User: The target is a leucine-rich repeat domain-containing protein from Streptococcus anginosus.

Target sequence: MSGNRLTSLAGIEAAKNLTSFTAAQNQIQSLNISGTQSSLKELSLSGNALKNLEGVNQFKTLENLDVSKNKITSVAISTPNNIITYIDLSHNFIPKSELELNENRIPKALA

Starting minibinder: MERERMIIRLGRFEFEVLIEMERDARGRITHLELYIRIRLRSGRPMTPEERREAEEQARVVRRLVRGLYPVA

Predicted structure:
Amino acid sequence: MSGNRLTSLAGIEAAKNLTSFTAAQNQIQSLNISGTQSSLKELSLSGNALKNLEGVNQFKTLENLDVSKNKITSVAISTPNNIITYIDLSHNFIPKSELELNENRIPKALA
Amino acid sequence: MERERMIIRLGRFEFEVLIEMERDARGRITHLELYIRIRLRSGRPMTPEERREAEEQARVVRRLVRGLYPVA
Repeated sequence: MSGNRLTSLAGIEAAKNLTSFTAAQNQIQSLNISGTQSSLKELSLSGNALKNLEGVNQFKTLENLDVSKNKITSVAISTPNNIITYIDLSHNFIPKSELELNENRIPKALA
Repeated sequence: MERERMIIRLGRFEFEVLIEMERDARGRITHLELYIRIRLRSGRPMTPEERREAEEQARVVRRLVRGLYPVA
């Protein structure tokens, strides 16, 4: 339900057959839910009010995450999630001070 | 050796991240290597200035991926 006044994803954990969910242009402030979601593969929350990615690990099957046009300032994740293969973070507020720990494997030839 | 691939869009860039990892018998990651290919979302070649910006943003991309694939 795009273009709506949703403020949270509460209740989505009970939608056991849901593989794709879109709630663009709402006011969702957090990915946190009360438990885990075990069916969604695609979650589109473009144009919401997310400030970070906390709670993303509660979506156990999630492969594609669109969080463009949010208010994200930090990409730190406190627990691992090894199934995501696509994330759109465009049009957020991530500052350069989010420097990564010791990475030395960006070959210039990798283009 | 285990390999995964991730696409991350950040700003005007698209980052293709190739993730190579080794795990112990308990499934914990013991070694992680990241190889990043960067393109403008427009598809045109980057200028040197845009490449410099893209390399700064690649630091954010690595932090995100290392949070998803933490080394034990």

Advisor: All structures and binding effects discussed here are predicted, not measured.

User: What does Ile7Val + Arg23Lys + Arg66Trp do to the binder?

Advisor: Predicted binding is reduced, so the starting sequence remains the working design. Binder Ile7, in the first strand, forms backbone hydrogen bonds with target Thr85 and Ile87 and rests against Tyr86. Binder Arg23 only grazes target Asn82, and binder Arg66 has no consistent contact. The variant cannot be placed reliably, so its contacts are unknown. The shorter valine may cover the target's tyrosine less well, but any of the three substitutions could be responsible.

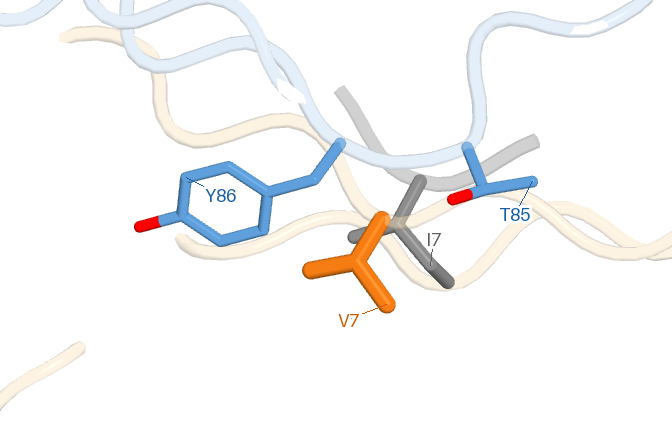
Ile7Val beside target Thr85 and Tyr86, with the old side chain in gray, the new one in orange and target residues in blue. Each close-up shows one of several predicted models, with close polar atoms joined by dashes; some don't hold up in repeat predictions, and the text doesn't count them.

User: What about Met1Pro + Arg5Pro + Gln57Tyr?

Advisor: This variant comes out ahead in the prediction and becomes the working design. In the binder's helix, Gln57 has no lasting contact, whereas Tyr57 lies against target Lys96, plausibly because a ring offers a broad surface to lysine's hydrocarbon stem. Binder position 1 stays uninvolved and position 5 still brushes target Thr85, while binder Arg63 loses its packing against target Val75. The tyrosine is the likeliest contributor, though its effect cannot be separated from that of the prolines.

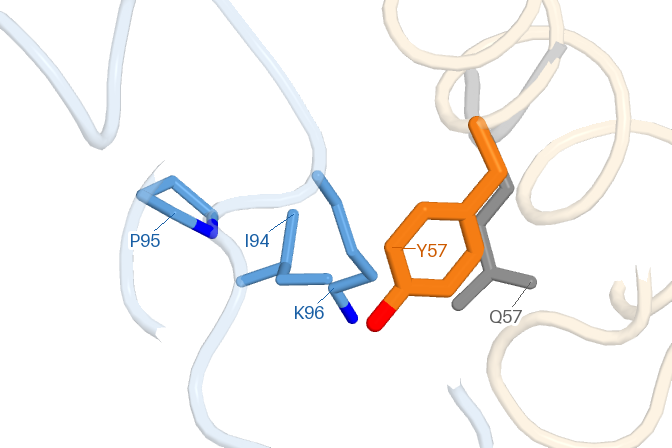
Gln57Tyr with target Ile94, Pro95 and Lys96.

User: How does Glu4Gln fare?

Advisor: Predicted binding is greatly improved, and the substitution is kept. Binder Glu4 has no regular partner on the target, and Gln4 only skims target Thr85, too little to explain such a gain. Removing a negative charge near the paired strands may help, but that is an inference.

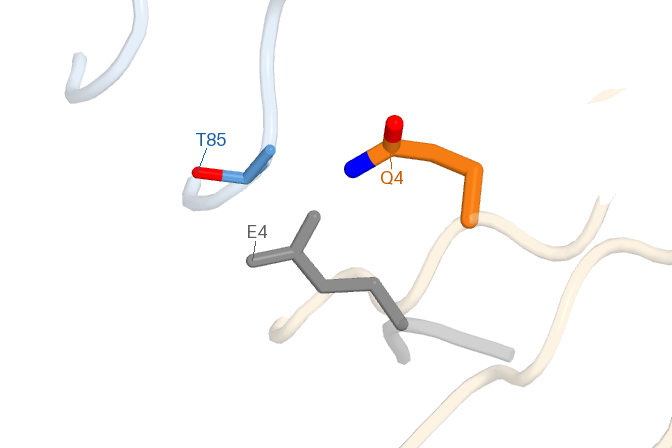
Glu4Gln next to target Thr85.

User: And Tyr69Phe?

Advisor: Predicted binding is essentially unchanged, so Tyr69 stays. This binder loop residue leans on target Asn82 and hydrogen-bonds to its backbone. Phenylalanine lacks the hydroxyl and loses the bond but keeps the packing, which suggests that the ring is the more useful part.

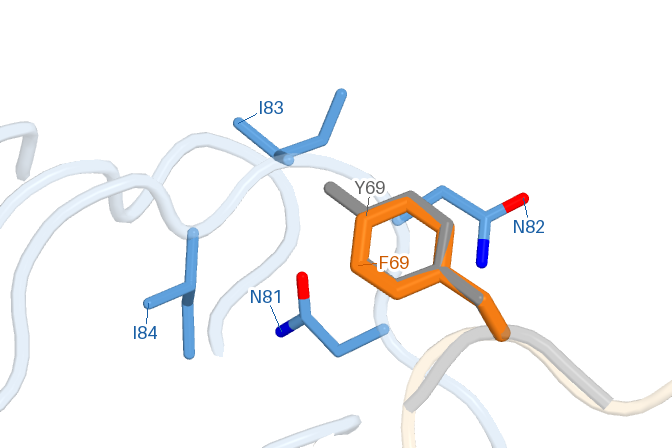
Tyr69Phe with target Asn81, Asn82, Ile83 and Ile84.

User: What happens with Arg63Lys?

Advisor: The prediction puts it level with the working design, which keeps Arg63. In the binder's helix, the arginine forms a salt bridge with target Glu98, while lysine instead settles against target Val75 and Ala76. Either the new packing offsets the lost bridge or neither contributes much.

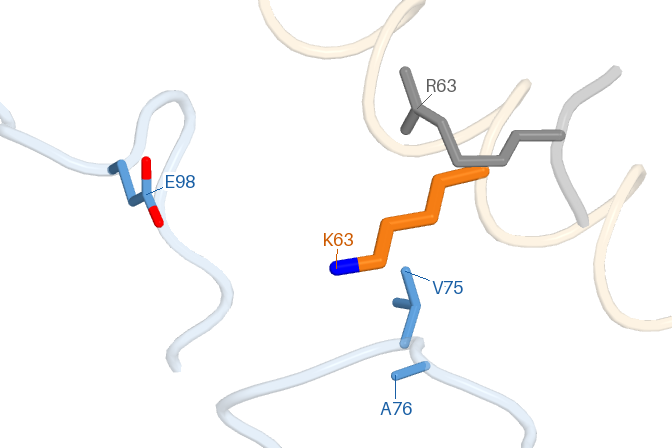
Arg63Lys with target Val75, Ala76 and Glu98.

User: What is the effect of Glu55Tyr + Ala58Trp + Val60Asp?

Advisor: It gives a much poorer predicted binder and is dropped. Of these three binder helix positions, only Val60 consistently touches the target, at Val75. No dependable bound arrangement emerges for the variant. Placing a charged aspartate against a nonpolar side chain is usually costly and is a reasonable suspect, although the two bulky aromatics could also disturb the binder.

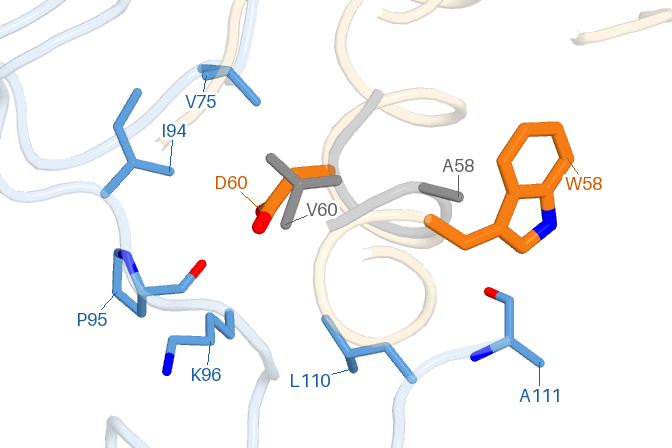
Val60Asp and Ala58Trp, with the variant overlaid on the earlier design's pose, near target Val75, Ile94, Pro95 and Lys96.

User: How about Pro70Leu?

Advisor: It comes out behind in the prediction, so the proline is retained. Binder Pro70 sits against target Pro80, which leucine hardly reaches. Binder Val71 picks up a contact with that same proline, apparently without making up the difference. The binder's rigid proline ring may both fit this surface and hold its loop in shape.

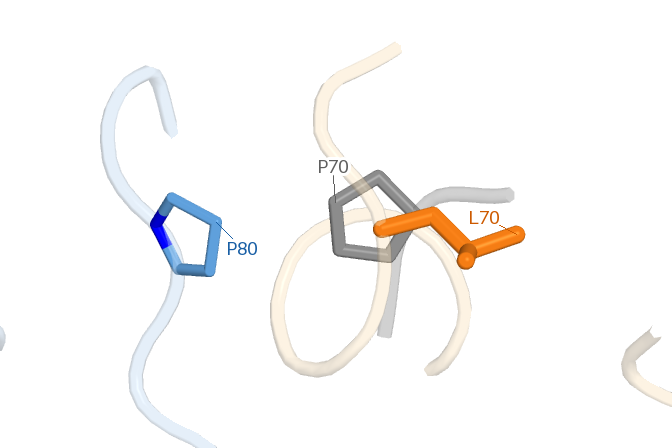
Pro70Leu beside target Pro80.

User: What does Glu56Arg do?

Advisor: Predicted binding stays about the same, and the substitution is not adopted. Glu56, in the binder's helix, rests on target Lys96, whereas arginine finds no stable partner. Reversing a charge beside a lysine might be expected to hurt, so this particular contact seems dispensable.

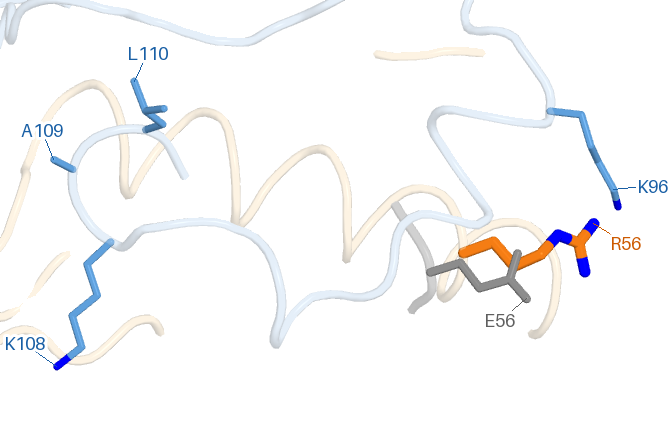
Glu56Arg with target Lys96, Lys108, Ala109 and Leu110.

User: And Arg9Trp + Tyr57Trp + Leu64Trp?

Advisor: Predicted binding is sharply reduced, and the working design stands. Binder Arg9 makes backbone hydrogen bonds with target Ile87, Leu89 and Ser90, bonds to Tyr86 and lies against Asp88. Binder Tyr57 meets target Lys96, and binder Leu64 nestles among target Val75, Ile77 and Ile87. The variant has no trustworthy docked structure. Three large indole rings may overcrowd an already fitted interface, but their individual effects are unresolved.

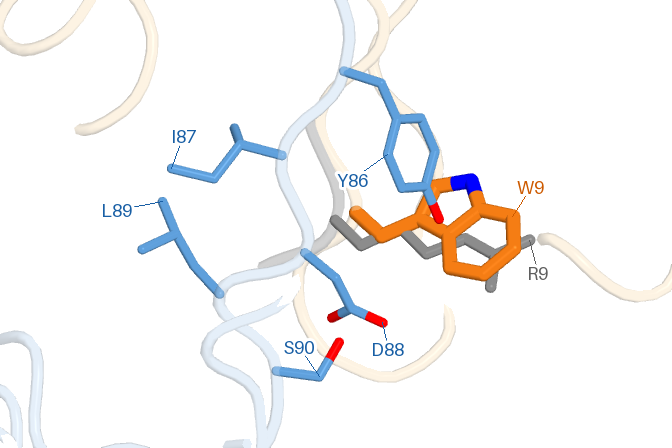
Arg9Trp along the target stretch from Tyr86 to Ser90.

User: How does Leu68Phe compare?

Advisor: It is about as good a predicted binder, and Leu68 remains. This binder helix residue contacts target Ile77 and Asn81, with a backbone hydrogen bond to the latter. Phenylalanine preserves these and reaches target Ile84, while the binder shifts and its Ile8 meets target Ile87. The site seems able to accommodate a larger nonpolar group, but the added contacts bring no clear advantage.

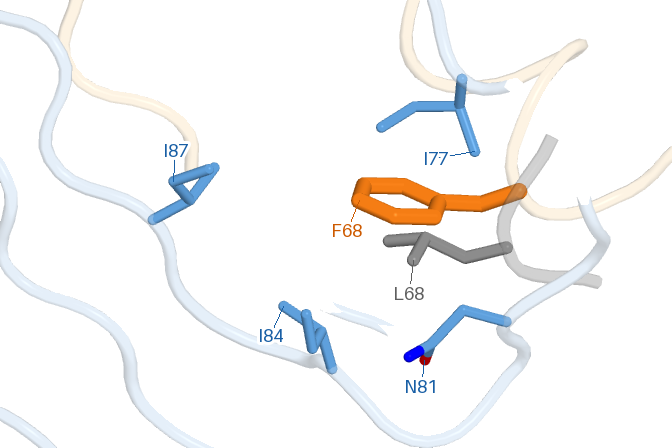
Leu68Phe among target Ile77, Asn81, Ile84 and Ile87.

User: What about Arg41Ile?

Advisor: Predicted binding is improved, and Ile41 joins the working design. Arg41, in a binder loop, hydrogen-bonds to target Ser90, while isoleucine makes only glancing contact with it. The contacts do not explain the gain. One possibility is that pinning down a long, charged side chain here costs more than its hydrogen bond returns.

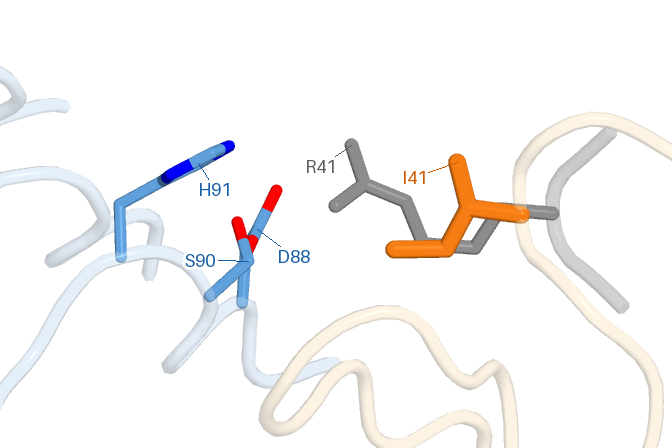
Arg41Ile with target Asp88, Ser90 and His91.

User: What comes of Met6Ile + Arg66Lys + Tyr69Leu?

Advisor: The variant falls far behind in the prediction and is set aside. Binder position 6 still meets target Thr85, and binder position 66 stays out of the interface. Binder Leu69, however, loses the tyrosine's packing and hydrogen bond at target Asn82 and merely brushes Pro80 and Asn81.

Its neighbors rearrange too. Binder Leu68 stops packing against target Asn81, binder Val71 replaces Pro70 against target Pro80, and binder Leu64 and Leu68 gain contact with target Ile87. Since phenylalanine is tolerated at binder position 69, loss of the ring is a plausible cause, though it is not tested alone.

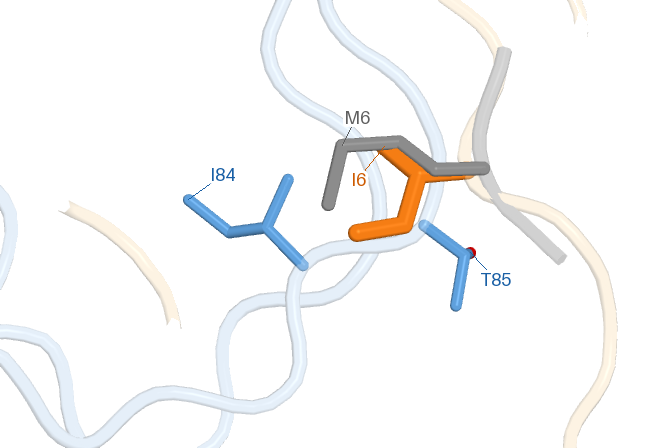
Met6Ile beside target Ile84 and Thr85.

User: And Leu32Ser + Val65Leu + Tyr69Leu?

Advisor: This is a far poorer predicted binder, and none of it is carried forward. Binder Leu32 and Val65 have no persistent target contacts, leaving Tyr69, at target Asn82, as the only interface residue replaced. The variant's placement is too uncertain to read contacts from. A second large loss involving Tyr69Leu adds to the suspicion, but a polar serine in the third strand or a larger residue in the helix could also upset the binder's fold.

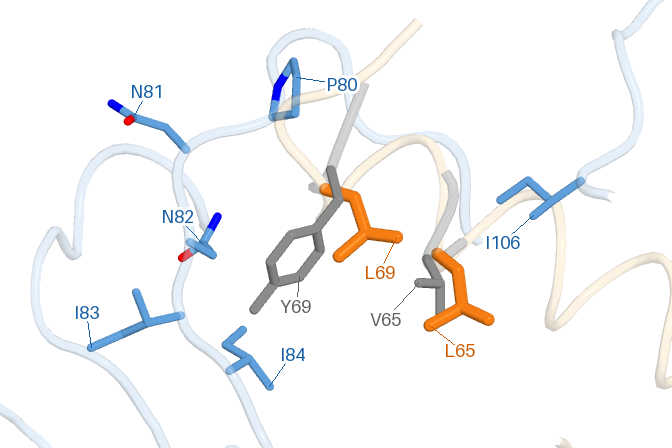
Tyr69Leu and Val65Leu with target Pro80 through Ile84 and Ile106.

User: How does Glu33Arg fare?

Advisor: Predicted binding is effectively unchanged, so Glu33 stays. Neither side chain at this position in the binder's third strand engages the target steadily, which fits the indifference to a charge reversal.

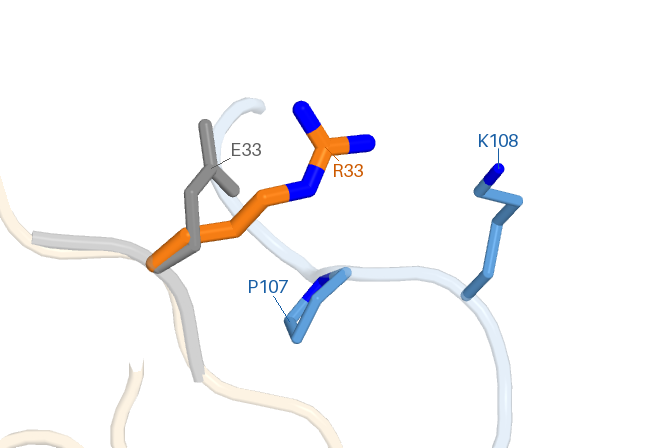
Glu33Arg near target Pro107 and Lys108, with the old binder overlaid on the new pose.

User: What happens with Ile7Met + Gly11Met + Leu68Ile?

Advisor: Predicted binding is reduced, and the working design is kept. Binder Met7 preserves the backbone bonds to target Thr85 and Ile87 and the contact with Tyr86. Binder Gly11 grazes target Ser90, and methionine spreads that light touch over Leu89 through Asn92 and Ile94. Binder Ile68 still meets target Ile77, but has a backbone bond to Asn81 in place of packing there.

Elsewhere, binder Tyr57 and Leu64 gain contacts with target Pro95 and Ile87, respectively, and binder Tyr69 bonds to the backbone of target Ile84, while binder Glu53 stops packing against target Lys96. These changes single out no cause. Losing a flexible loop glycine or putting a beta-branched isoleucine in the helix might introduce strain.

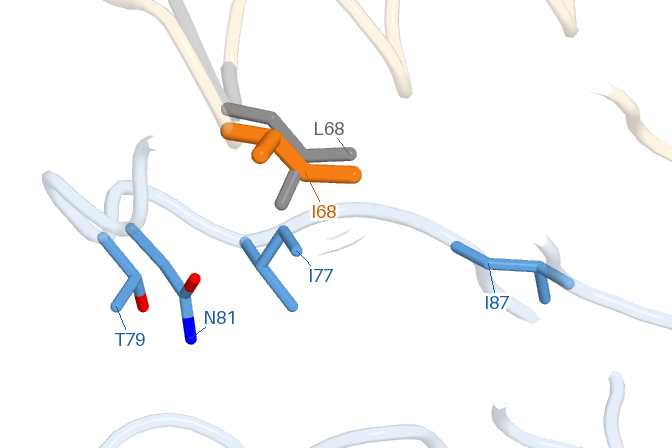
Leu68Ile with target Ile77, Thr79, Asn81 and Ile87.

User: What does His31Arg do?

Advisor: It comes out roughly even in the prediction and is not taken up. Like position 33, this site is in the binder's third strand, and neither the old nor the new residue holds a contact with the target.

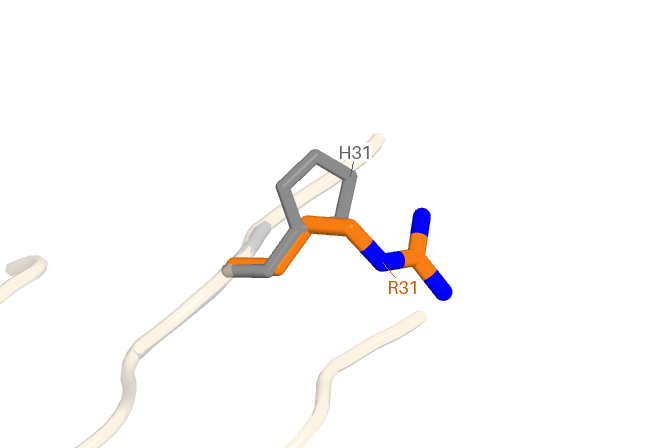
His31Arg, with the old binder overlaid on the new pose and no target residue near enough to draw.

User: Which design is best overall, and what does this target want from a binder?

Advisor: The best carries Met1Pro + Glu4Gln + Arg5Pro + Arg41Ile + Gln57Tyr. Its predicted binding is greatly improved over the start, and its interface is modelled with confidence.

Final sequence: PERQPMIIRLGRFEFEVLIEMERDARGRITHLELYIRIRLISGRPMTPEERREAEEYARVVRRLVRGLYPVA

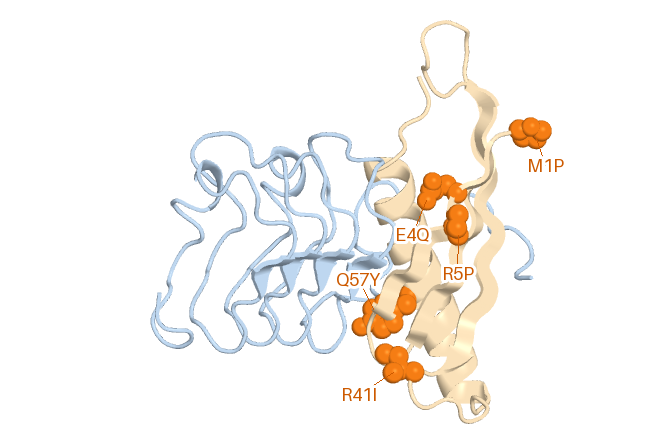
The whole final complex, with the target in pale blue, the binder in pale orange and side chains that differ from the start as orange spheres.

The predictions favor a binder strand that pairs with the target's backbone, through binder Ile7 and Arg9 to target Thr85, Ile87, Leu89 and Ser90. Binder Met6 and Leu10 add packing against target Thr85 and Ile94. Alongside, the binder's helix presents nonpolar Val60, Leu64 and Leu68 to target Val75 and Ile77, with room for phenylalanine at 68. Binder Glu53, Glu56 and Tyr57 gather around target Lys96, the first forming a salt bridge and the tyrosine also bonding to the backbone of target Ile94.

In the following binder loop, the predictions favor an aromatic ring at 69 against target Asn82 and proline at 70 against target Pro80. At the binder's margins, they prefer uncharged Gln4 and Ile41 to the original charged residues, while the substitutions at 31, 33, 56 and 63 matter little.

They argue against leucine at binder position 70. With less certainty, because these substitutions come in groups, they also argue against a charge at 60, crowding the interface with tryptophans and giving up the ring at 69.